Interviewer: What chemical problem does this site on FabZ, a gammaproteobacterial 3-hydroxyacyl-[acyl-carrier-protein] dehydratase, pose for a nanobody?

Designer: It mixes aromatic and aliphatic side chains with acidic ones, largely along loops, so a binder must cover greasy surface without stranding polar groups. Every structure and binding outcome here is computed rather than measured.

Interviewer: The target sequence is: MNGLDVFEHWSVLVSEILIEEILDLIPHRYPFVLVDRVMSCEVNECIHAIKNVTINEPFFTGHFPKKPVMPGVLMIEAMAQAAGILMLASDTQPSDEQALFVLAGVDHARFKQMVTPGDQLHLYLTLDKVRRGIAAFSGEIKVLDRVVCTASLLLAKR

The starting nanobody is: QVKLQESGGGLVQPGGSLRLSCASSVPISRFSIMGWYRQAPGKQRELVAGINHKGDTKYADSVKGRFTISRDDAKNTVFLQMNSLTTEDTAVYYCNAILVRGLRSDDYWGQGTQVTVSS

This is the structural model for those sequences.
């Protein structure tokens, strides 16, 4: 079907991305993959992904031995990984080299509720703009419709 | 399984109007693009109109200003309003939907509905 050729500049909805394809899109591997599934994304616009937080996460060994609480910095990293997936899923010119997006900045991070084992993170990232290889995002994490984290992120293409 | 069912075709006089419907067995909000194609006898199938998940539309030059594609997500249906019909519009009209999942896309087609414009 040549619908994409006829509709050049159209936004594309991706209905679902499973872990196997996520691992094809981003280079992150155990124990630093913090996205389990993409629920949907609109190419070049936004992404909704999830991370299931379990007692088996390796960081709970040290954070904290008597009280498992997900580190806020890892919530930021989960959002960055989701944003990177959106950028890589939006790239229409595949190449032999896999592009890499790295976290270049975080602004106005707020951690509004603790996240513990049993929680499912809903990661919402909106692409606000792209300038000279820097992509700016507005990010939000919810658990059961409660906001647990918000931040603005900058990702840089390498 | 995704199934698309067209309806609303038939015989109409030149200058008349018809409204085609394409009902989907799954929510149409899952599709990136839905559209209408047509195939006249002895000719290749051609795009008539397309609509994306955001409601952006595009039309073949031969139908611009006469045809309107629209969607109703609550009814899981895409429509084609065809006005000012001519004998050149006689064809089988097919509904199409494109589902994008991960790095793959799949096309789904209806069975088609005949539109005949004749005196």
């Amino acid at each position: 079907m040549n619908g994409l050729d006829v509709f050049e500049h159209w936004s594309v909805l991706v209905s679902e991305i499973l872990i196997e394809e996520i691992l094809d899109l981003i280079p992150h591997r155990y124990p630093f993959v913090l996205v389990d599934r993409v629920m949907s994304c609109e190419v070049n616009e936004c992404i909704h992904a999830i991370k299931n937080v379990t007692i088996n996460e390796p960081f709970f060994t040290g954070h904290f031995p008597k009280k498992p609480v997900m580190p806020g910095v890892l919530m930021i990293e989960a959002m960055a990984q989701a944003a990177g997936i959106l950028m890589l899923a939006s790239d229409t010119q595949p190449s032999d080299e896999q592009a890499l997006f790295v976290l270049a900045g975080v602004d106005h991070a707020r951690f509004k509720q603790m996240v513990t084992p049993g929680d499912q993170l809903h990661l919402y990232l909106t692409l606000d703009k792209v300038r000279r290889g820097i992509a700016a995002f507005s990010g939000e994490i919810k658990v059961l419709d409660r906001v647990v984290c918000t931040a603005s992120l900058l990702l840089a293409k390498r | 399984q995704v199934k698309l069912q067209e309806s609303g075709g038939g015989l109409v006089q030149p200058g008349g109007s018809l409204r085609l419907s394409c009902a989907s067995s799954v929510p149409i909000s899952r599709f990136s693009i839905m559209g209408w194609y047509r195939q006249a006898p002895g000719k290749q199938r051609e795009l008539v109109a397309g609509i994306n998940h955001k409601g952006d539309t595009k039309y073949a030059d031969s139908v611009k200003g006469r045809f309107t594609i629209s969607r109703d997500d609550a009814k899981n249906t895409v429509f084609l309003q065809m006005n000012s019909l001519t004998t050149e519009d006689t064809a089988v009209y097919y509904c199409n939907a494109i589902l994008v999942r991960g790095l793959r896309s799949d096309d789904y087609w209806g069975q088609g509905t005949q539109v005949t414009v004749s005196s």

Numbering is sequential along each chain, without an antibody scheme. What happens with S32T and V100I?

Designer: Ser32 in CDR1 touches target Leu13 and hydrogen-bonds to its backbone. Val100 in CDR3 rests against target Val12 and Val14 and pairs backbones with Ser15. Predicted binding is sharply reduced, and no reliable pose emerges. The added methyl groups may crowd these bonds, though either change could be responsible.

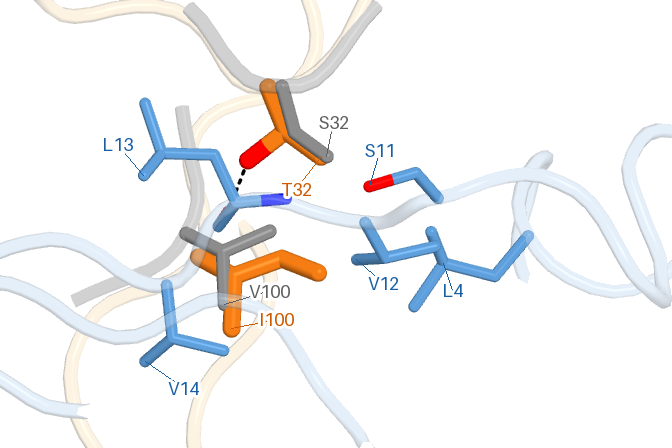
S32T and V100I near target Val12, Leu13 and Val14, with old side chains gray, new ones orange and target residues blue. The close-ups each come from a single predicted structure, whose polar contacts are dashed; the text goes by what most predictions agree on, which may be fewer bonds.

Interviewer: What about S105E in CDR3?

Designer: Ser105 has no steady partner, and the change is predicted to be neutral. Glutamate hydrogen-bonds to target Asn2 and touches Leu4, without evident benefit. The starting design remains the baseline.

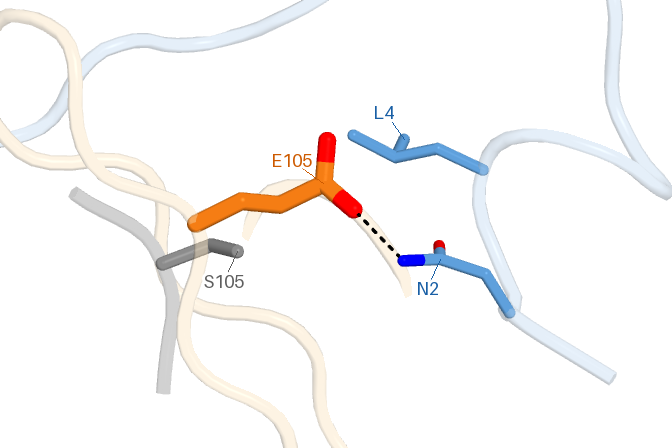
S105E beside target Asn2 and Leu4.

Interviewer: And S32G with V100M?

Designer: These replace the same residues facing target Val12 through Ser15. The modelled interface deteriorates badly, leaving no trustworthy placement. Glycine may loosen CDR1, or methionine may be too long for valine's place.

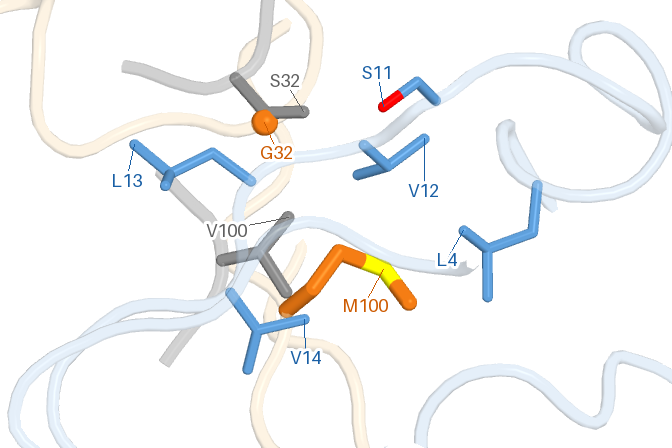
S32G and V100M near target Val12, Leu13 and Val14.

Interviewer: How do F31M and K58R fare?

Designer: Phe31 in CDR1 grazes target Leu13. Lys58 in CDR2 lies against target Phe7 and Trp10 and hydrogen-bonds to the Val6 backbone. Predicted binding is essentially unchanged. Both replacements keep those contacts, arginine presumably because it is also a long, positive donor. Binder Ser105 gains contact with target Leu4, while binder Asp56 leaves Trp10. Neither change is kept.

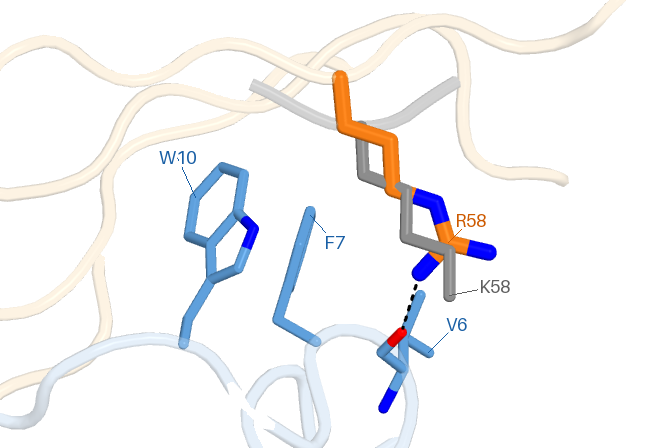
K58R with target Val6, Phe7 and Trp10.

Interviewer: What does H53D do?

Designer: His53 in CDR2 contacts target Ser11, Val12, Leu13 and Glu42. Replacing it is predicted to be strongly deleterious, with no dependable pose. Aspartate probably sacrifices the ring's packing while bringing negative charge near Glu42.

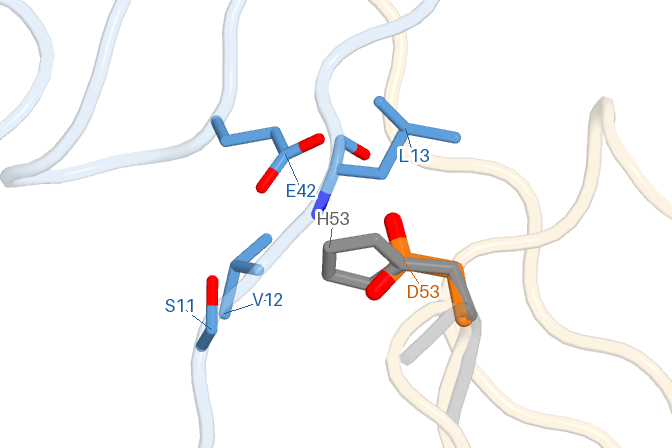
H53D laid onto the baseline pose, near target Ser11, Val12, Leu13 and Glu42.

Interviewer: Suppose a variant combines I33L, K54Q and G102S?

Designer: Ile33 in CDR1 meets target Phe7 and Trp10. Lys54 in CDR2 touches target Ser11 and forms a salt bridge with Glu45, and Gly102 in CDR3 pairs backbones with target Glu16. Predicted binding is greatly reduced, and the binder's placement becomes uncertain. Altered branching, lost charge or restricted backbone freedom could each contribute.

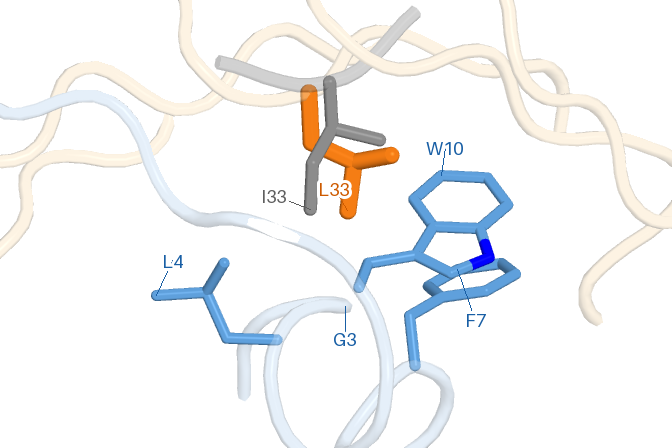
I33L near target Leu4, Phe7 and Trp10.

Interviewer: What about R101L and L103G in CDR3?

Designer: Arg101 forms a salt bridge with target Glu16. Leu103 touches target Leu25, and its backbone hydrogen-bonds to Glu21. Predicted binding is improved, making this variant the baseline. Leu101 lies against target Ser15 and Glu16, while Gly103 keeps the backbone bond but loses Leu25. Packing may be worth more here than the salt bridge, though the two changes cannot be separated.

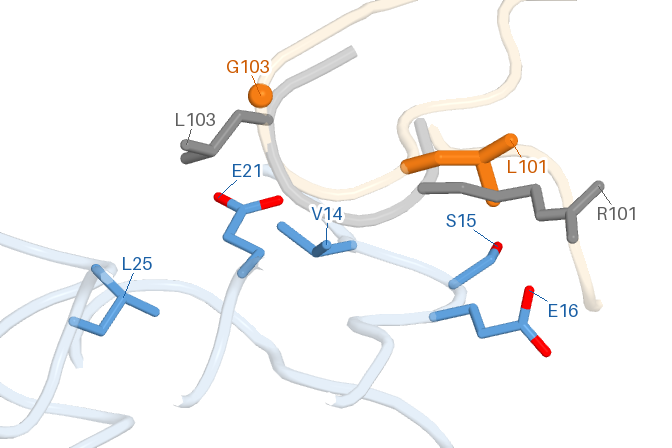
R101L and L103G with target Ser15, Glu16, Glu21 and Leu25.

Interviewer: From there, what follows from I98F, L101E and S105Q?

Designer: In CDR3, Ile98 contacts target Gly3 and Leu4, Leu101 meets target Ser15 and Glu16, and Ser105 brushes target Asn2 and Leu4. The modelled interface deteriorates severely. Phe98 and Gln105 hold no steady contacts, and binder Val100 loses target Leu4. Glu101 hydrogen-bonds to Ser15 but leaves Glu16, possibly through charge repulsion.

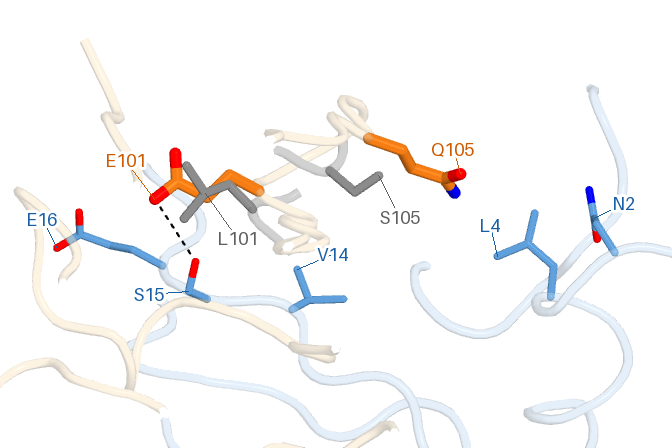
L101E and S105Q with target Asn2, Leu4, Ser15 and Glu16.

Interviewer: And I33V alone?

Designer: Ile33 sits against target Phe7 and Trp10. Shortening it is predicted to be neutral, so the baseline stands. Valine reaches both rings, suggesting the extra carbon is dispensable, and binder Lys54 picks up contact with target Ser11.

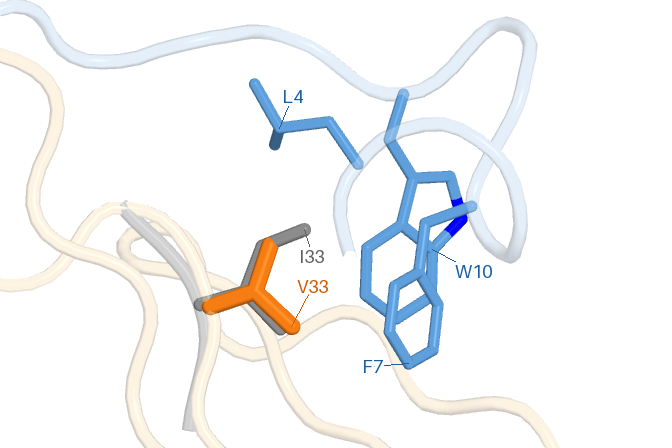
I33V beside target Phe7 and Trp10.

Interviewer: How about I98P with S105N?

Designer: Ile98 covers target Gly3 and Leu4, while Ser105 skims target Asn2 and Leu4. Predicted binding is much reduced, without a reliable pose. Proline might distort the base of CDR3, but its effect is not isolated.

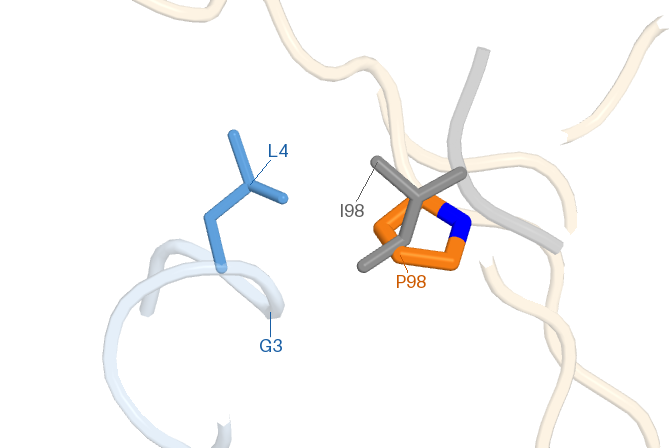
I98P laid onto the baseline pose, near target Gly3 and Leu4.

Interviewer: What does N52H do in CDR2?

Designer: Asn52 touches target Trp10. The modelled interface improves, and the change joins the baseline. Histidine keeps Trp10 and hydrogen-bonds to both the backbone and side chain of target Ser11, which likely explains the gain. Its neighbours adjust too: His53 trades target Ser11 and Val12 for a hydrogen bond to Glu42, which binder Lys54 now also touches.

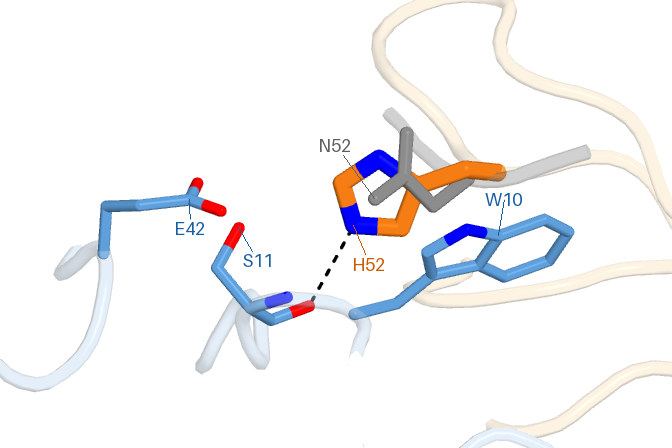
N52H with target Trp10, Ser11 and Glu42.

Interviewer: And L101D?

Designer: In this baseline, Leu101 rests on target Glu16. Aspartate is predicted to be highly deleterious, and no convincing pose remains. Repulsion from Glu16 is plausible and would also fit the variant containing L101E.

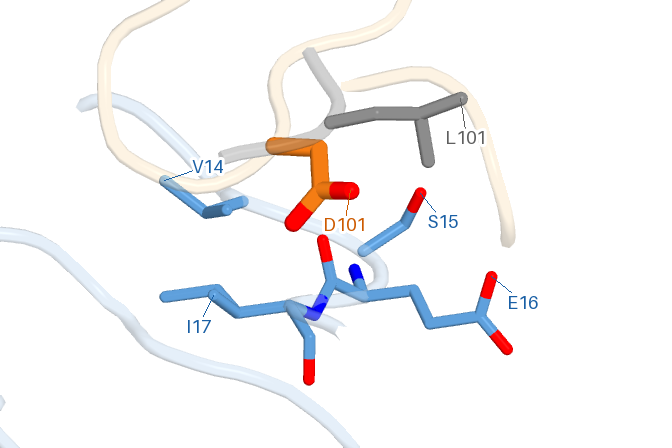
L101D laid onto the baseline pose, near target Ser15, Glu16 and Ile17.

Interviewer: What happens with S32R and L99A?

Designer: Ser32 hydrogen-bonds to the target's Leu13 backbone, and Leu99 in CDR3 just reaches target Ser15. Predicted binding is steeply reduced, with the placement unresolved. Arginine may not fit serine's space. Every variant replacing Ser32 fares poorly, though each carries another change.

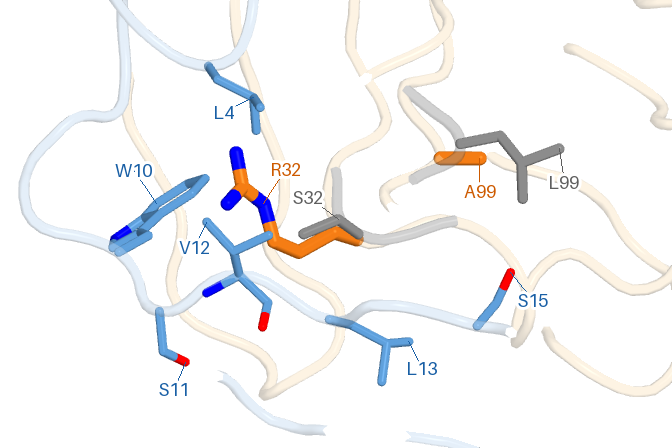
S32R and L99A laid onto the baseline pose, near target Val12, Leu13 and Ser15.

Interviewer: What about R30I, I33V and G103K together?

Designer: Arg30 in CDR1 lightly contacts target Leu13, Ser15 and Glu16. Ile33 meets target Phe7 and Trp10, and the Gly103 backbone bonds to target Glu21. The combination is predicted to be beneficial and becomes the baseline. The Ile30 backbone hydrogen-bonds to Ser15, Val33 and Lys103 preserve the earlier contacts, and binder Ile98 gains Phe7. Since I33V alone is neutral in an earlier baseline, the new bond or lysine's charge near Glu21 may matter more.

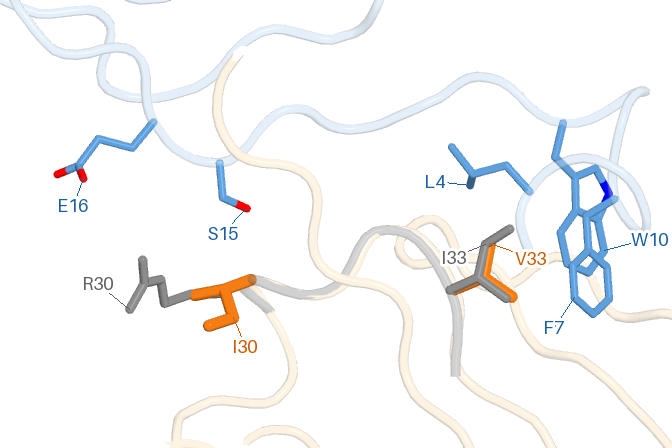
R30I and I33V with target Phe7, Trp10, Ser15 and Glu16.

Interviewer: And L101I?

Designer: Leu101 lies against target Ser15 and Glu16. Predicted binding is about unchanged, so leucine stays. Isoleucine makes the same contacts, suggesting that branching matters little here.

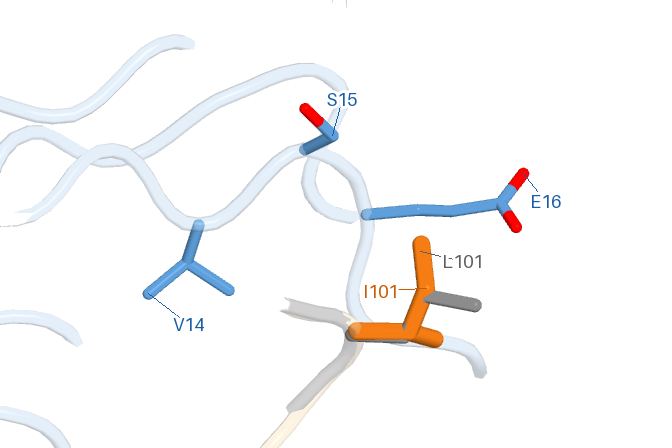
L101I beside target Val14, Ser15 and Glu16.

Interviewer: Which design comes out best overall?

Designer: The one carrying R30I, I33V, N52H, R101L and L103K. Its predicted binding is greatly improved over the start, and its interface is modelled with confidence.

Its sequence is: QVKLQESGGGLVQPGGSLRLSCASSVPISIFSVMGWYRQAPGKQRELVAGIHHKGDTKYADSVKGRFTISRDDAKNTVFLQMNSLTTEDTAVYYCNAILVLGKRSDDYWGQGTQVTVSS

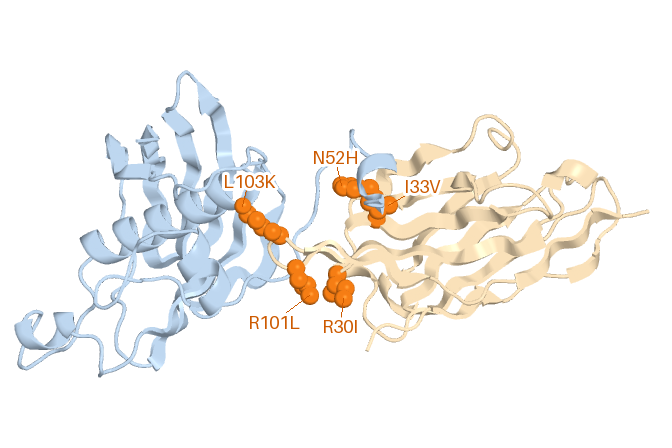
The final complex, with the target pale blue, the binder pale orange and side chains that differ from the start as orange spheres.

Interviewer: So what does this target want from a binder?

Designer: The predictions favor covering target Phe7 and Trp10 with valine or isoleucine at binder position 33 and lysine or arginine at 58, with framework Leu47 and CDR3 Ile98 also against Phe7. In CDR2, they favor histidines at 52 and 53, bonding to target Ser11 and Glu42, while Lys54 pairs with target Glu45. Binder positions 30, 100, 102 and 103 supply backbone hydrogen bonds to target Ser15, Glu16 and Glu21, and position 101 suits leucine or isoleucine.

The clearest things to avoid are acidic side chains at 53 and 101, both facing target glutamates. The predictions also favor keeping binder Ser32, Ile98, Val100 and Gly102, although that evidence comes only from combined changes.